The target is a Sushi domain-containing protein from Suina, possibly a single domain of it.

Target sequence: MPDTRPQSLADDRDEVFYFHVFILLYLEACDDPPRFESMRFRGALQLTYRPGDHIQYECRLGFSPIVPALPTTAVCQDNNTWSPLQEACRRKSCPNPADPINGRINYINGSTLFGSQIQYACNEGFYIIGSNILHCEISGNGMEWSDLPPLCESKYILSLEVRAIVLKLLASGPCYAFELT

Starting minibinder sequence: QNMSSEERRELFIKKAEEKLKKMSRKSKKIALKMLKNLLKKVKSPSKIKVLKKIIKIAEKMLQ

Backbone model:
Amino acid sequence: MPDTRPQSLADDRDEVFYFHVFILLYLEACDDPPRFESMRFRGALQLTYRPGDHIQYECRLGFSPIVPALPTTAVCQDNNTWSPLQEACRRKSCPNPADPINGRINYINGSTLFGSQIQYACNEGFYIIGSNILHCEISGNGMEWSDLPPLCESKYILSLEVRAIVLKLLASGPCYAFELT
Amino acid sequence: QNMSSEERRELFIKKAEEKLKKMSRKSKKIALKMLKNLLKKVKSPSKIKVLKKIIKIAEKMLQ
């Protein structure tokens, strides 16, 4: 049988009351947890955070904990704000690059930290073989430069090799002449 | 992390819209007034933004 009771004022009050509670649950919660450069959330985010709830952070790849240790847990406080946290991790370093023979290293960012670049330049009379800019990158469990260090080769050695080829070609006949170009 | 902060806010707004749709016109008017009163008390910029979106939805439904 159909329900013939008229919709009462109590039904409207209940609708608005439950909607009000629904809105308040959102307003009485903490805002989105803070985001950091050096650390990320450990695990899944919840839909809402209430006073007393915790968020645990962990270092991102390429970062390690600062020493002495800093807090990595934020707490939703009674005033619906997150307890303050500082960046608790620091960039890892790549191995110190070896000094190049007949060249020098320019530390573009002033460090060997993750994300830094170094630039090799050869001394007067030498030219570079290989990558002249290397990046400090994540590699497996550690940090590595993006390529092997380049070499600085003497311009005079290349010139002597070219001259030797020319002399060899001149002694042997014309079929070697194009190799010098 | 299954859900971004923006996705969380959009989900809440969608649920608020669904609840408003089911209300009588009289209840919607009361809810709109309640939302506007709450907006005066809220200080968080992100919560203000969410409340304003819900208010706009309710106003559109009452046109």

All structures and binding effects described here are predicted by computation, not measured in a laboratory.

The first variant is N2→M/K19→Q. Binder loop residue N2 grazes target A44, while K19, in helix 1, rests against target F19 and F22. Its predicted binding outlook is neutral. M2 reaches target F41 and Q19 keeps both aromatic contacts, but the starting design remains the incumbent.

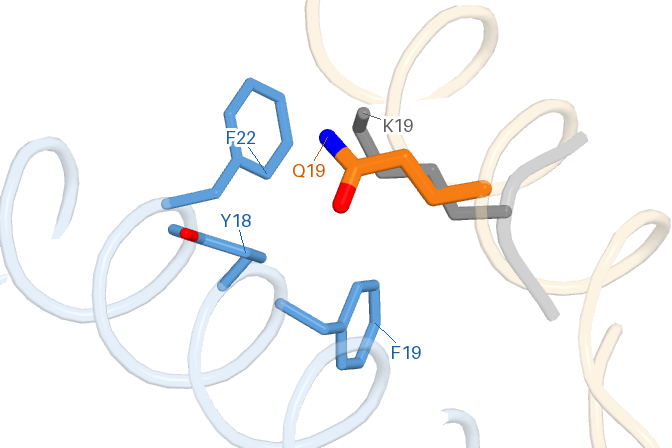
K19→Q beside target Y18, F19 and F22, with the old side chain gray, the new one orange and target residues blue. Throughout, dashed lines are the polar contacts of just the one model drawn; the text counts only contacts that most of the models share.

N2→M/S5→P/K15→M also changes helix 1, where S5 hydrogen-bonds to target D32 and K15 lies against target F22. Predicted binding stays put. M2 meets target F41 and G43, M15 retains F22, and P5 rests on target D32 and R35. The added packing may merely offset the lost hydrogen bond.

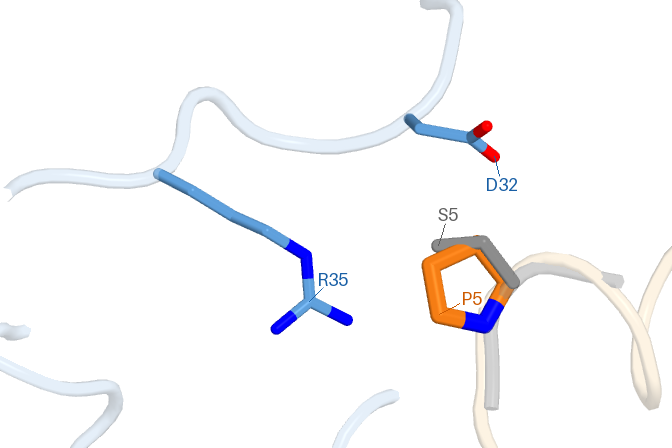
S5→P with target D32 and R35.

In R9→E/M23→A/L51→Q, R9 (helix 1) starts in a salt bridge with target D32, M23 (first interhelical loop) covers target E15 and F19, and L51 (helix 3) contacts target L27. Predicted binding comes out far weaker than for the incumbent. E9 puts like charges together at D32, and A23 and Q51 scarcely reach the target. Repulsion and lost hydrophobic packing could both contribute.

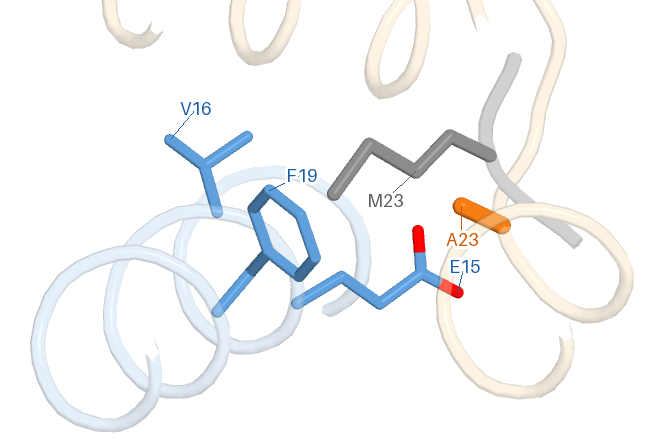
M23→A with target E15, V16 and F19.

S24→Y/V42→M replaces two loop residues: S24 hydrogen-bonds to target D12, and V42 touches target L27. The binder is expected to bind no differently from the incumbent. Y24 makes a backbone hydrogen bond to target E15 and M42 stays on L27, suggesting that both sites can accommodate larger side chains.

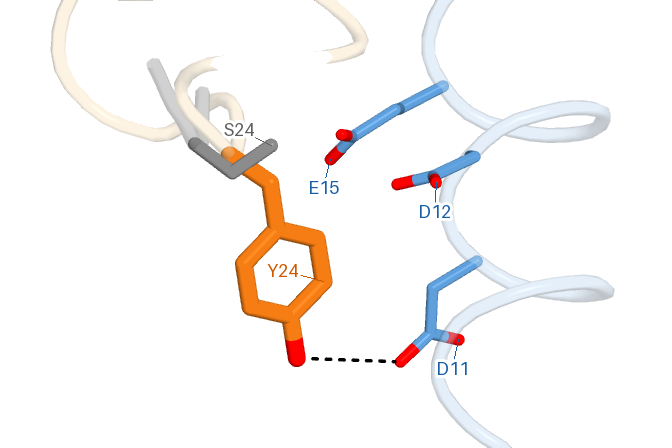
S24→Y with target D11, D12 and E15.

M3→N/K19→Q pairs a replacement at loop residue M3, which only brushes target L45 and L47, with another at K19, against target F19 and F22. The predicted outlook is positive, and this variant becomes the incumbent. N3 has no lasting contact, Q19 keeps both rings, and binder A16 gains target F19 while binder L51 loses target L27. These shifts do not readily explain the gain, and K19→Q brought none alongside N2→M.

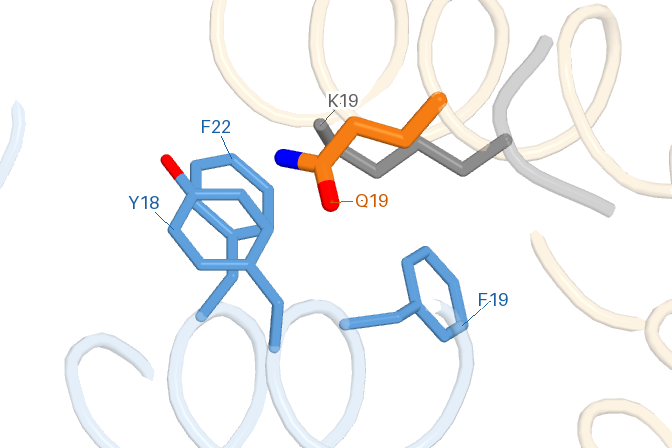
K19→Q with target Y18, F19 and F22.

Next is N2→Q/S27→Y/L35→A. N2 now hydrogen-bonds to target R35; in helix 2, S27 hydrogen-bonds to target D12 and L35 contacts target F19 and I23. Computed binding holds steady. Q2 hardly reaches R35 and A35 leaves the interface, but Y27 spreads over target D12, R13 and V16, and binder I54 meets F19. Gains and losses plausibly cancel.

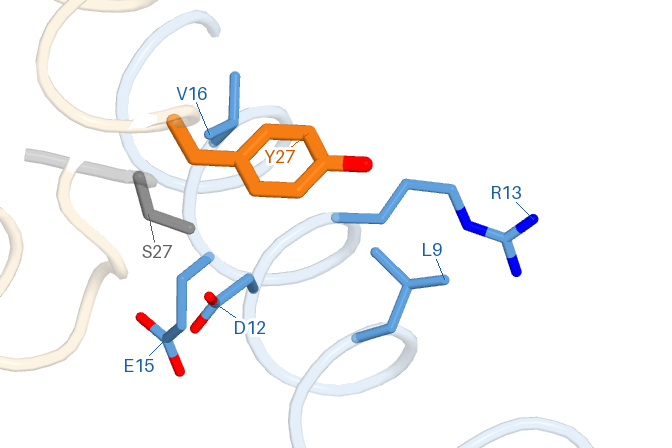
S27→Y with target L9, D12, R13, E15 and V16.

R8→Q/R9→I replaces two helix 1 arginines, both salt-bridged to target D32. R8 also lies along target L45–L47, hydrogen-bonding to the L47 backbone. With this pair, predicted binding is weaker than for the incumbent. Q8 still bonds to the loop backbone, but I9 only skims L47 and both salt bridges vanish. The likely cost is leaving D32 without its positive partners.

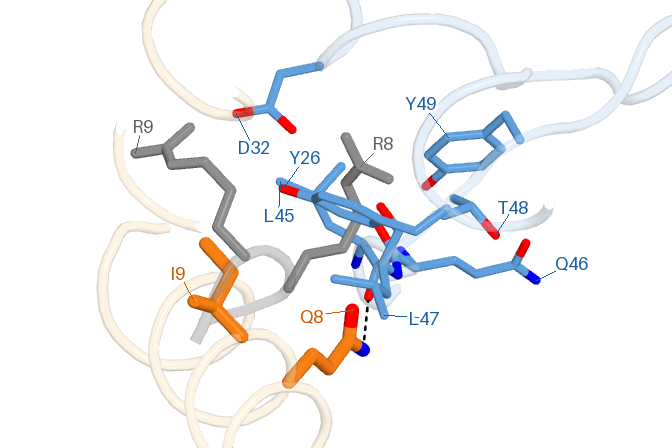
R8→Q/R9→I with target Y26, D32 and L45–Y49.

M23→N/S44→R alters the methionine over target E15 and F19 and a loop serine hydrogen-bonded to target D31. Carrying both, the design is predicted to be a weaker binder. R44 gains a salt bridge to D31 and a hydrogen bond to the target N80 backbone, but N23 retains only E15. Losing nonpolar cover on F19 may outweigh the new polar contacts.

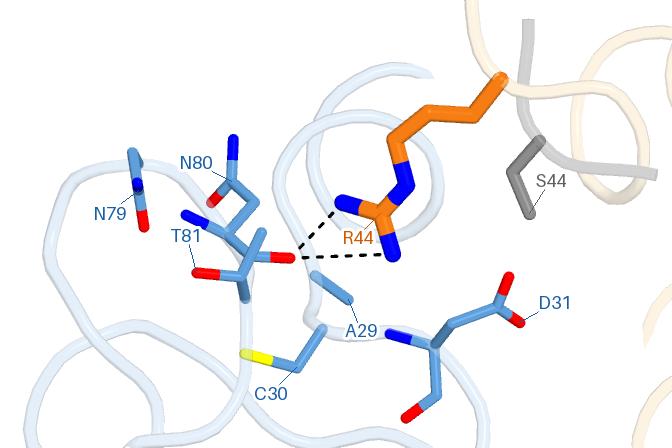
S44→R with target A29, C30, D31, N79, N80 and T81.

Before K15→E/M23→G/S27→K, K15 contacts target F22 and L47, M23 covers target E15 and F19, and S27 bonds to target D12. The computed binding outlook is negative. E15 of the binder keeps only F22, G23 loses F19, and K27 lies against target E15 and V16 without forming a salt bridge. Thinner packing is a plausible cause, though no replacement is isolated.

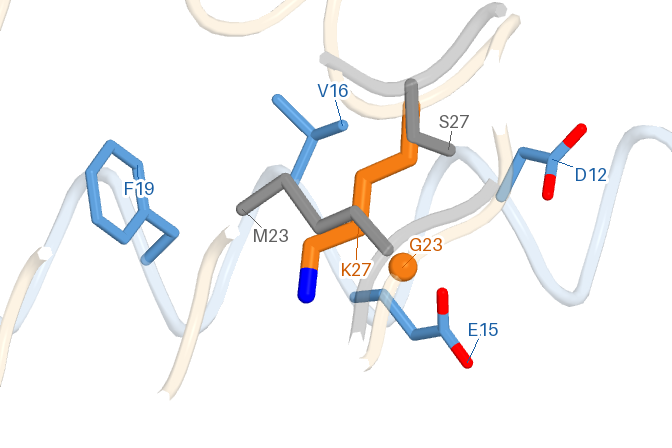
M23→G/S27→K with target D12, E15, V16 and F19.

M23→I/L35→F/I54→V changes three residues around target F19. M23 also contacts target E15, L35 also contacts target I23, and I54 (helix 3) only grazes F19 and I23. Predicted binding goes down. F35 retains its partners and V54 has none, while I23 of the binder shifts to target E15 and V16. Binder A31 also loses F19, so side-chain shape seems to matter here as well as hydrophobicity.

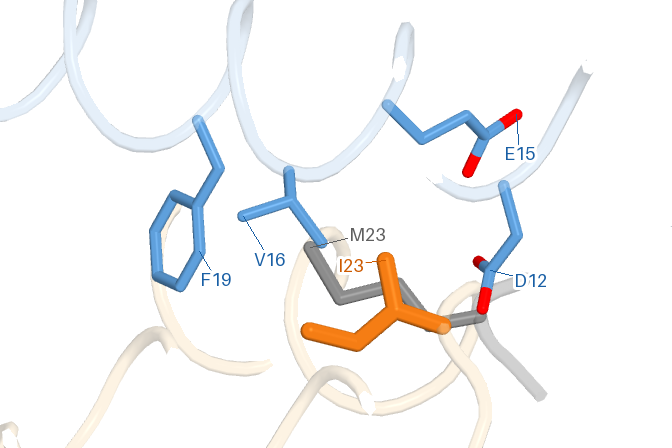
M23→I with target D12, E15, V16 and F19.

In N2→M/S5→P/I30→M, the outgoing N2 bonds to target R35, S5 touches target D32, and I30 (helix 2) touches target V16. Modelled binding comes out stronger, making this the incumbent. M2 lies along target L45–L47 with a backbone-to-backbone hydrogen bond to L45, P5 nestles among target D32, R35, F41 and L45, and M30 keeps V16. Binder E6 and K47 gain salt bridges to target R35 and D31, respectively. A better-seated N-terminus may be responsible, but N2→M/S5→P gave no gain with K15→M on the starting design, so context or M30 may matter.

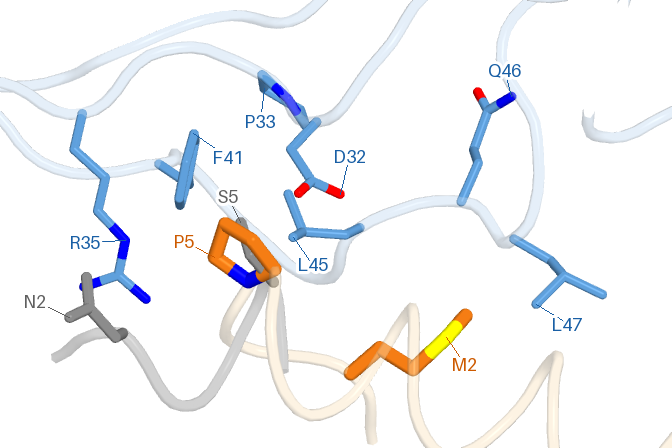
N2→M/S5→P with target D32, P33, R35, F41 and L45–L47.

M23→H/V42→L/S44→E replaces loop residues that contact target E15 and F19, L27, and D31, respectively. The result is expected to bind about as well as the incumbent. H23 keeps both partners, perhaps because its ring can cover F19 as methionine does, and L42 keeps L27. E44 barely meets D31 and binder K47 loses its salt bridge there, at no evident net cost.

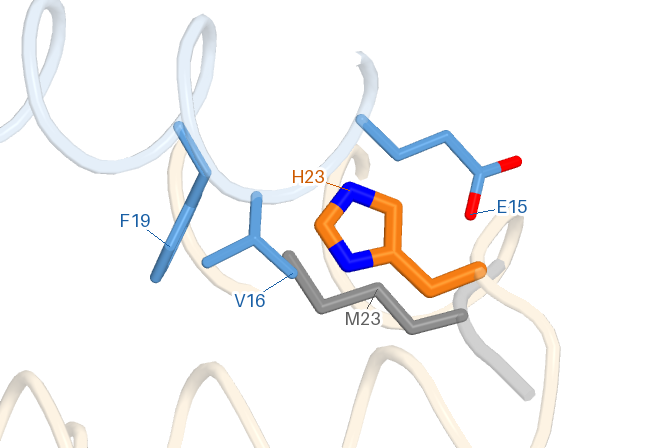
M23→H with target E15, V16 and F19.

S27→A/K52→Q involves the serine bonded to target D12 and a helix 3 lysine with no persistent target contact. The predicted outlook is neutral. A27 still touches D12 and Q52 stays clear of the target, suggesting that the serine's hydrogen bond is dispensable.

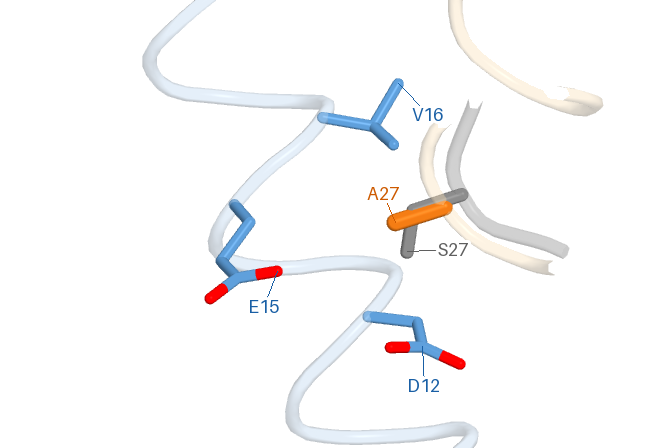
S27→A with target D12, E15 and V16.

K15→M/Q19→M changes helix 1, where K15 contacts target F22 and L47, and Q19 contacts target Y18, F19 and F22. Computed binding is essentially unchanged. The methionines retain all these partners except Y18. Packing here probably relies on the carbon chains more than on their polar tips.

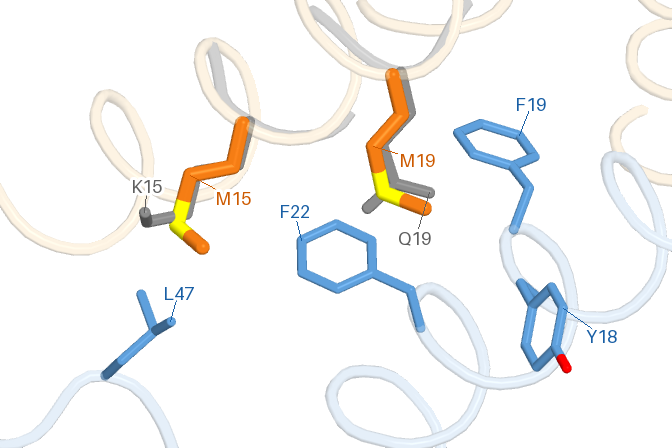
K15→M/Q19→M with target Y18, F19, F22 and L47.

Q1→N/S27→A/K52→Q combines the terminal Q1, which skims target A44, with S27, bonded to target D12, and the noncontacting K52. Predicted binding comes out about equal to the incumbent's. N1 and Q52 make no lasting contacts and A27 stays against D12, again implying little need for the hydroxyl.

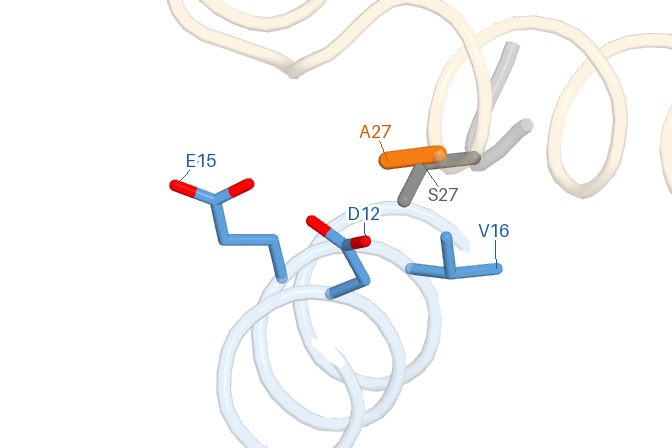
S27→A with target D12, E15 and V16.

L20→I/L35→A replaces L20 (helix 1), against target F19, and L35, against target F19 and I23. Carrying these, the binder is expected to be no different in strength. I20 holds F19, while A35 and binder A16 lose contact. L35 thus appears expendable, perhaps because other residues still surround F19.

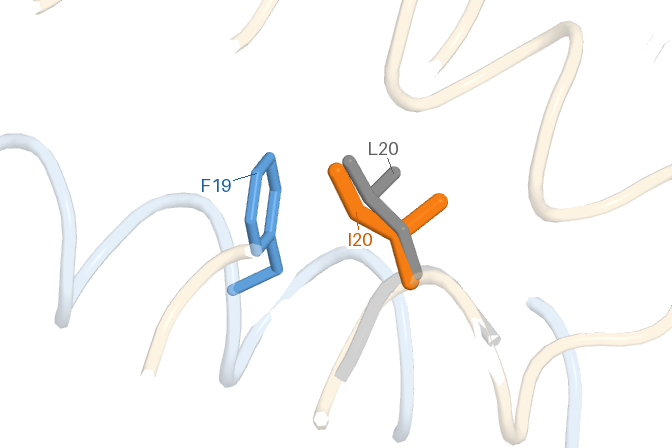
L20→I with target F19.

The best design carries N2→M/M3→N/S5→P/K19→Q/I30→M and is predicted to bind far better than the starting design, with a confidently modelled interface.

Final sequence: QMNSPEERRELFIKKAEEQLKKMSRKSKKMALKMLKNLLKKVKSPSKIKVLKKIIKIAEKMLQ

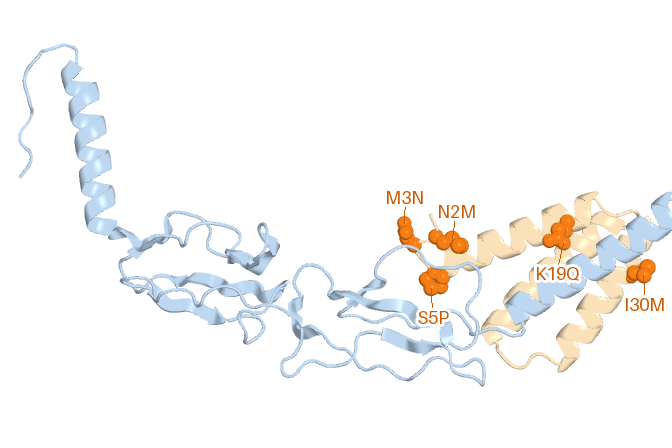
The final complex, with the target pale blue, the binder pale orange and side chains that differ from the start as orange spheres.

The predictions favor nonpolar cover over the target helix bearing F19, F22, I23, Y26 and L27, supplied by binder residues including F12, L20, M23, M34, L38, V42 and V50. Position 23 appears to need a side chain that reaches target F19, such as methionine or histidine. Alanine, glycine, asparagine and isoleucine all lose that contact and occur only in variants predicted to be weaker, though always with other replacements.

At target D32, the predictions favor arginines at binder positions 8 and 9 and argue against an acidic neighbor or removing both charges. M2 and P5 against target R35, F41 and L45–L47 are favored in combination with N3, Q19 and M30. Binder positions 24, 27, 35 and 42 look more permissive, and a new salt bridge elsewhere should not be expected to make up for uncovering target F19.